# A helical minibinder against a Streptomyces restriction endonuclease

A phenylalanine near the N terminus stood out at the chosen site on this restriction endonuclease from Streptomyces lonarensis, a largely helical surface of small hydrophobic residues interspersed with charges. The structures and binding effects described here came from prediction rather than measurement, and are plausible estimates at best.

Target sequence: MSPTAFEEACAELLVRDGFLDVRRVGGSGDLAADVLARDGEGRRVVVQCKRYLSPVGSGHLQRFNGTAVPEHGADLAVMVGLSGFTAPARAFAARHGIALVGDEELARWAVGTPLRAVLARPPDGGG

Starting binder sequence: MSLRELIRSIADVARILFRRALNARRSGSSSVESFVDEVEDKVKKYSDILLKAENSSSDGSGSDEDRRELRKVYRNLDIFLQLLRAIREA

The 90-residue binder met the target mainly through its helices 1 and 3. Every design was made from the best design so far, initially the starting sequence, and compared with it. Mutations always refer to the binder.

## The two contact helices

The first design carried N76L/A86D. Binder N76 had hydrogen-bonded to target R16 and rested on V111, while A86 lay against target F6. Within the binder, the change sharply decreased predicted affinity, and no reliable complex emerged. Leucine could not keep the hydrogen bond, and aspartate put a charge beside an aromatic ring; either may have been costly.

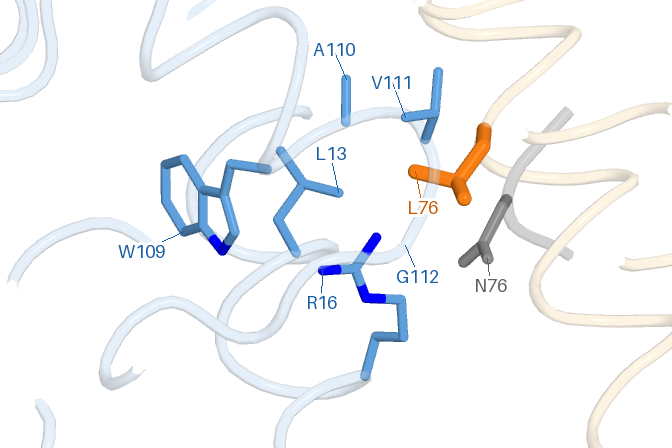
N76L near target R16 and V111, with the old side chain in gray, the new one in orange and target residues in blue. The close-ups each come from a single predicted structure, whose polar contacts are dashed; the text counts only contacts that most of the models share.

R25L/R26Q replaced two helix 1 arginines that leaned on target L53. This binder was predicted to engage the target far less tightly than the best design so far. Its placement was uncertain, but the shorter side chains may have covered that loop poorly.

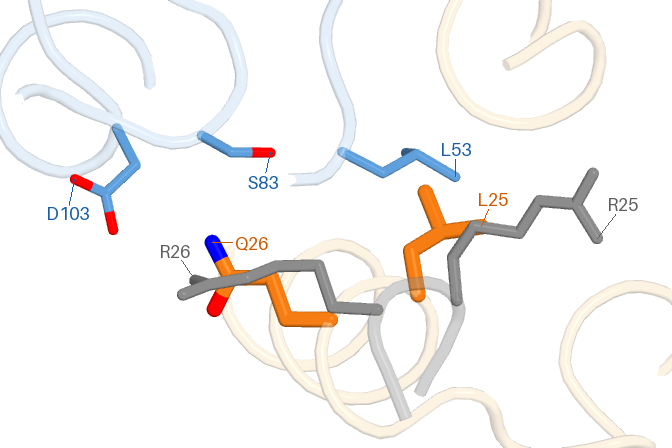
R25L/R26Q beside target L53, S83 and D103.

R26I/I79L altered one of those arginines and a helix 3 isoleucine seated on target E12 and L13. Modelled binding was essentially preserved, and the pair was not adopted. I26 touched target S83 instead of L53, while L79 kept the old contacts and reached R16, suggesting that both sites could accept these aliphatic residues.

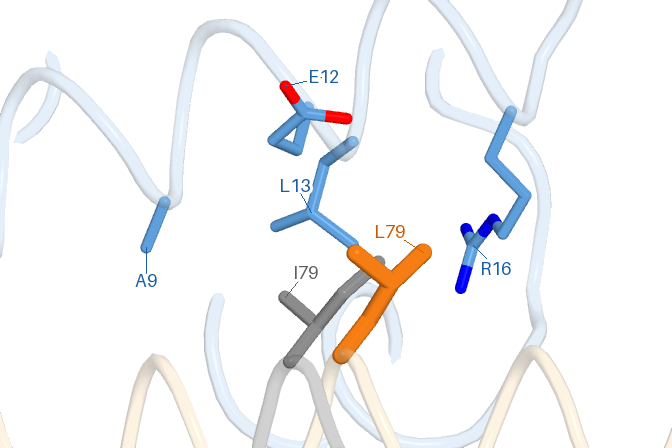
I79L with target A9, E12, L13 and R16.

R15F/N76D changed an arginine lying across target A107 and R108, along with the asparagine bonded to R16. Predicted affinity fell steeply, leaving no dependable pose. Aspartate might have been expected to pair with R16, but its charge may have suited neighboring V111 poorly, or the rigid phenyl ring may not have fitted.

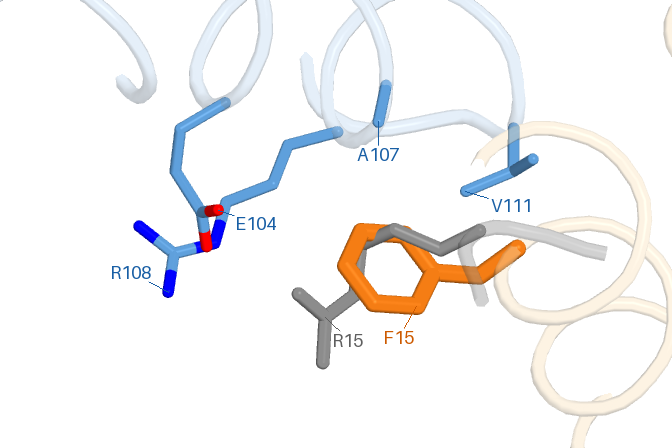
R15F near target A107, R108 and V111.

In R19Q/I79L, the original arginine only grazed target A107, and the isoleucine sat on E12 and L13. The binder was expected to engage less tightly and could not be placed with confidence. I79L had been tolerated earlier, so suspicion fell on R19Q, although its marginal contact offered little explanation.

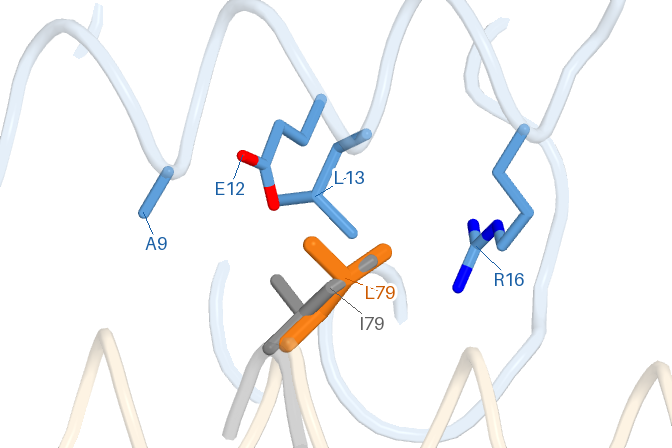
I79L beside target E12, L13 and R16.

N76T/E89A removed the asparagine's link to target R16 and a glutamate engaged in a backbone hydrogen bond with target R51. Computed binding held about level, and neither mutation was kept. T76 still rested on V111, while A89 retained the backbone bond and touched target M1; binder R15 lost contact with A107. The bond to R16 thus appeared dispensable, at least with a small, neutral, polar replacement.

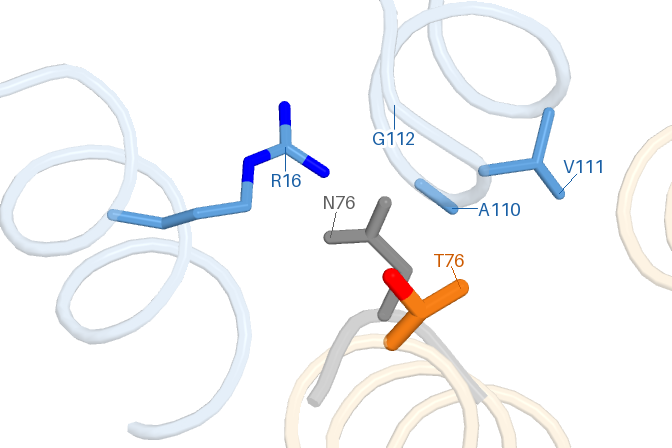
N76T with target R16, A110, V111 and G112.

## The surface around target F6

R26T/L83W/A86W changed the arginine on target L53, a leucine nestled among target F6, A9, L106 and A110, and the alanine on F6. The change greatly decreased predicted affinity, and no credible pose remained. Two tryptophans a helical turn apart probably crowded this surface, though R26T may also have contributed.

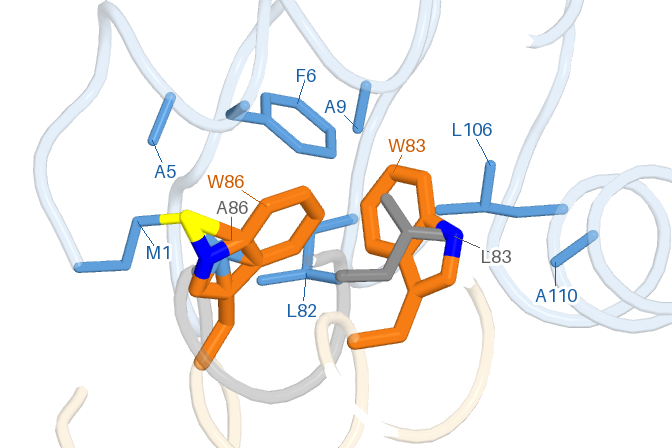
L83W/A86W near target F6, A9, L106 and A110.

L22F/N76D/A86K replaced the leucine against target L82 and D103, together with the residues facing R16 and F6. The resulting binder was modelled as engaging far less tightly, with no trustworthy orientation. Added bulk at 22 and new charges beside hydrophobic target residues were all plausible causes.

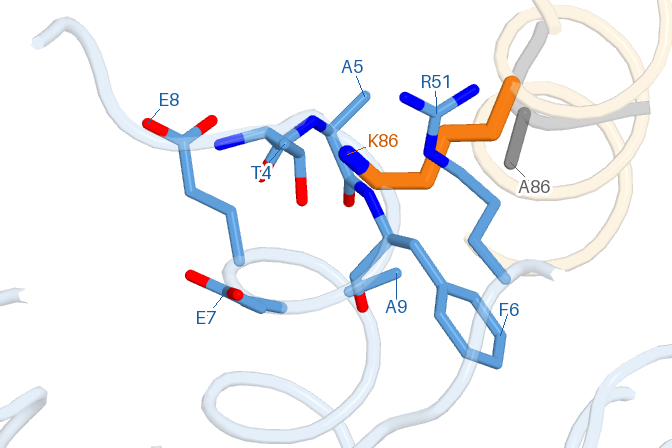
A86K, laid onto the earlier design's pose, near target A5, F6 and R51.

A86K/A90S changed two alanines, one on target F6 and the other, at the binder's C terminus, on target L53. Predicted binding was severely impaired and the pose was again unresolved. Every design with a charge at 86 had now fared badly, suggesting a preference for nonpolar contact there, although none isolated that mutation.

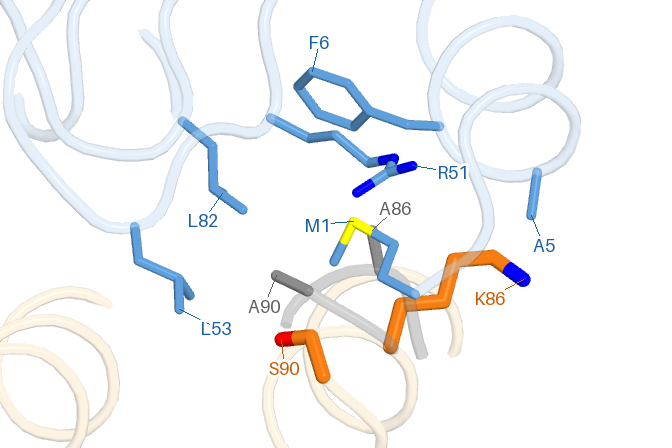
A86K/A90S with target F6, R51 and L53.

F80V/A86V shrank a phenylalanine resting on target V111 and enlarged the alanine on F6. The change greatly increased predicted affinity, and this became the best design so far. V80 lay on target A110, which binder L83 no longer touched, and V86 spanned target A5, F6 and R51. In helix 1, R15 reached target V111, while R26 touched S83 and formed a salt bridge with D103. Less bulk at 80 and a fuller fit at 86 may have reseated the binder, but their contributions could not be separated.

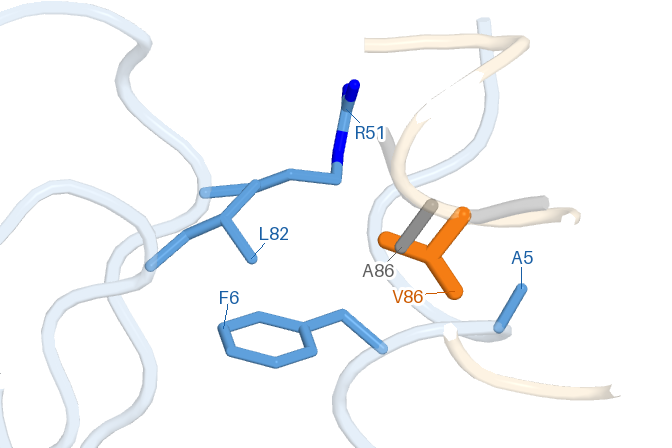
A86V with target A5, F6, R51 and L82.

## The flanks of the site

R19L/K72Y/Q82K was built on that design, in which R19 formed a salt bridge with target D103 and lay on E104 and A107. K72 had no stable partner, and Q82 only brushed target A9 and E12. The new binder was predicted to engage more tightly, and all three mutations were carried forward. L19 rested on D103 and A107, Y72 lay against target R16 and G112 and hydrogen-bonded to the G112 backbone, and K82 formed a salt bridge with E12. Binder A11 also contacted target V111, and R26 bonded to the backbone of target L53. Together, these gains presumably outweighed the lost salt bridge.

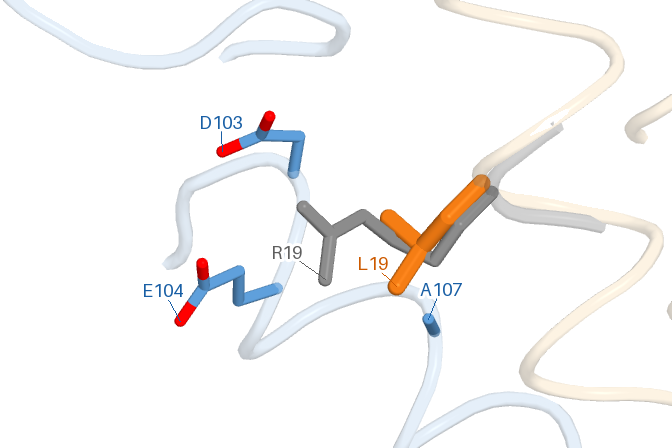
R19L beside target D103, E104 and A107.

V86Y/E89Q altered the valine on target A5, F6 and R51 and the glutamate on target M1. Modelled binding was impaired. Y86 kept F6 and R51 but lost A5, and Q89 scarcely reached M1. Binder R26 and A90 lost their respective bond and contact with target L53, and binder L83 left L106, as though the large ring had levered the binder outward.

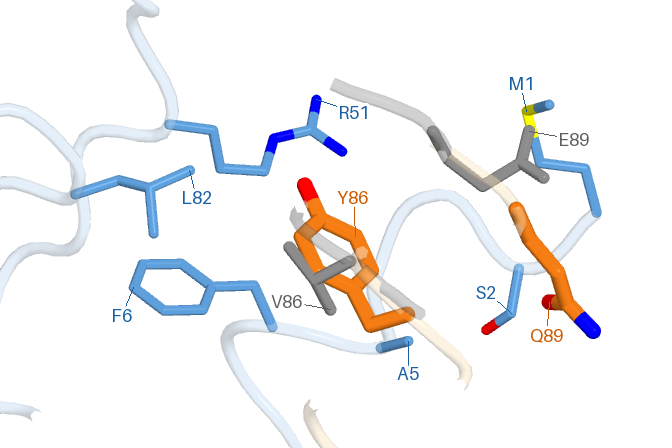
V86Y/E89Q near target M1, A5, F6 and R51.

A11V/R75Q changed residues lying on target V111 and R16, respectively. It did not appreciably alter predicted affinity and was set aside. V11 kept its contact, whereas Q75 had no lasting partner, implying that the pairing of two arginines had contributed little.

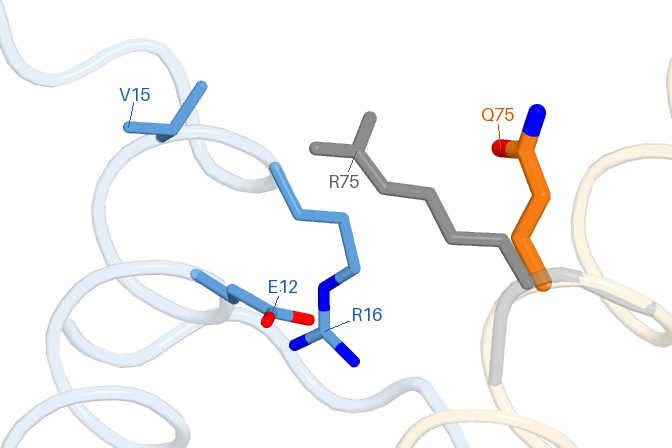
R75Q with target E12, V15 and R16.

F18D/R26Y/R75D replaced the phenylalanine on target L106 and A107, the arginine against target L53 and S83, and the arginine on R16. This binder was computed to engage far less tightly and had no well-defined pose. Placing a carboxylate on a hydrophobic patch at 18 was the likeliest cause, though the other mutations could not be excused.

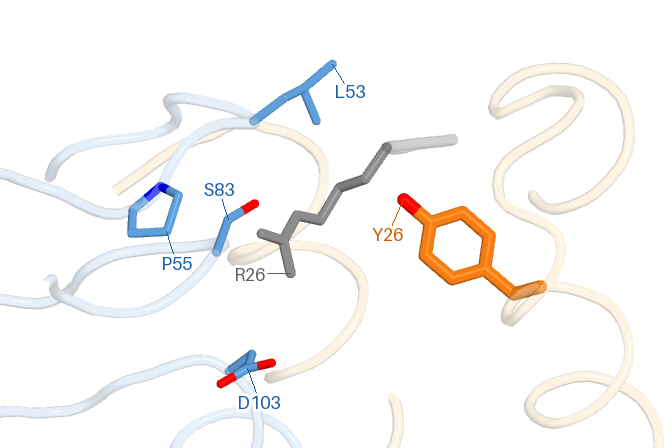
R26Y, laid onto the earlier design's pose, near target L53, S83 and D103.

A14L/R26I changed an alanine that skimmed target V111 and the arginine that touched S83 and bonded to the L53 backbone. Predicted binding was improved, making this the best design so far. L14 still barely reached V111, and I26 kept only S83. Binder L19 gained target E104 and I79 gained R16, while binder F18 and L83 left target L106 and I87 left target L82. These contacts did not explain the gain. Since R26I had been neutral alongside I79L, it may have depended on L14 or the mutations already adopted.

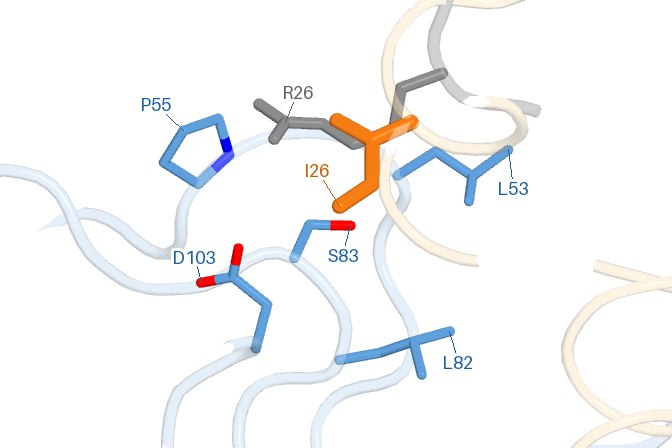
R26I with target L53, L82, S83 and D103.

## The hydrophobic center and its rim

L14F/V86I enlarged the leucine at the edge of target V111 and the valine on A5 and F6. The change decreased expected affinity. Both new residues made the same contacts as before; binder F18 regained target L106 and V80 reached V111, but L19 lost E104. The cause was unclear, although the extra bulk had found no new partner at either position.

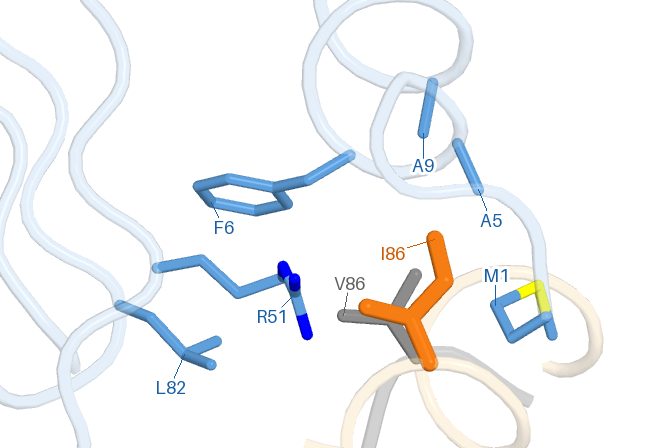
V86I near target A5, F6 and A9.

R15Q/V80I altered the arginine across target A107, R108 and V111 and the valine on A110. The binder was predicted to engage about as tightly as the best design so far, which was retained. Q15 preserved the arginine's contacts, I80 added V111, and binder R85 touched target M1. Position 15 therefore seemed to need a flexible chain more than a charge.

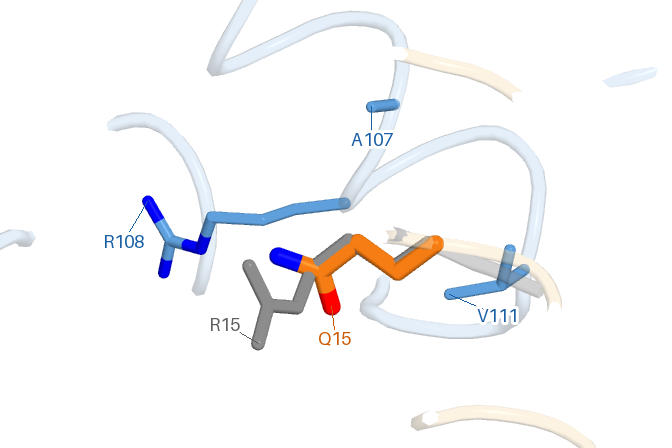
R15Q with target A107, R108 and V111.

Y72R/I79L replaced the tyrosine on target R16 and G112 and the isoleucine on E12, L13 and R16. Computed binding was roughly preserved, and the pair was not taken up. R72 made no persistent contact, L79 matched the isoleucine, and binder V80 reached target V111. The tyrosine's backbone hydrogen bond was apparently not essential.

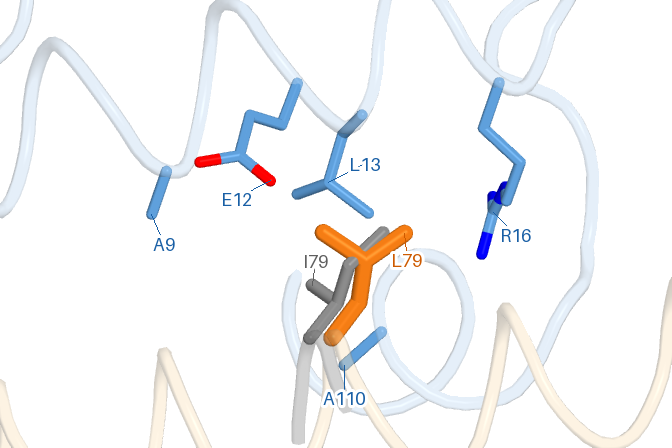
I79L among target E12, L13 and R16.

L22I/R25K/K82R made conservative exchanges at the leucine on target L82 and D103, the arginine on L53 and the lysine paired with E12. The change decreased predicted affinity. I22 and K25 kept their partners, while R82 retained the salt bridge but no longer lay closely against E12. Binder A90 lost target L53, although F18 gained L106 and A110 and V80 gained V111. Subtle differences in shape may have mattered, but the contacts identified no single cause.

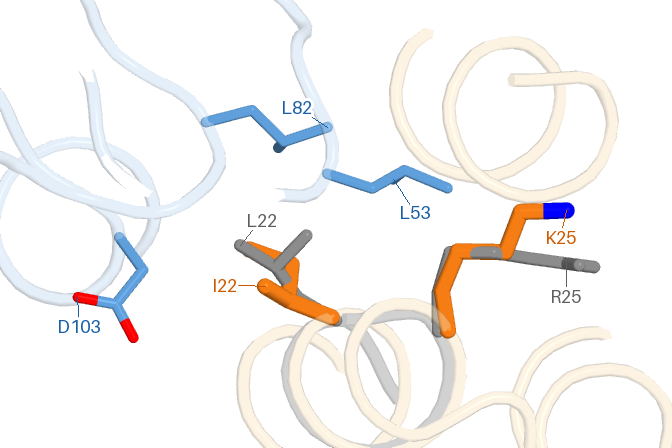
L22I/R25K beside target L53, L82 and D103.

## The interface as a whole

The best design overall combined A14L/R19L/R26I/K72Y/F80V/Q82K/A86V. It had a confidently modelled interface and was predicted to bind far better than the starting design.

Final binder sequence: MSLRELIRSIADVLRILFLRALNARISGSSSVESFVDEVEDKVKKYSDILLKAENSSSDGSGSDEDRRELRYVYRNLDIVLKLLRVIREA

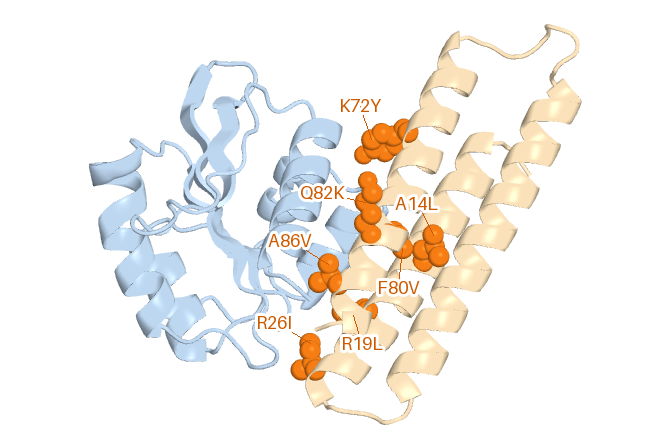
The final complex, with the target in pale blue, the binder in pale orange and side chains that differ from the start as orange spheres.

The predictions favored compact aliphatic residues along binder helix 3: isoleucine or leucine at 79 against target L13, valine or isoleucine at 80 against A110, leucine at 83 against F6 and A9, and valine at 86 against A5 and F6. On helix 1, they favored keeping F18 on target A107 and L22 on target L82, with leucine at 14 and 19 and isoleucine at 26. At the rim, the preferred designs had lysine at 82 opposite target E12, a small neutral polar residue at 76, and R25 and A90 on target L53. Positions 11, 15, 72 and 75 were more permissive.

The features to avoid were charges at 18, 76 or 86, large aromatics at 83 or 86, and anything bigger than valine at 86. Because mutations were always tested in combination, these preferences remained inferences about predicted binding.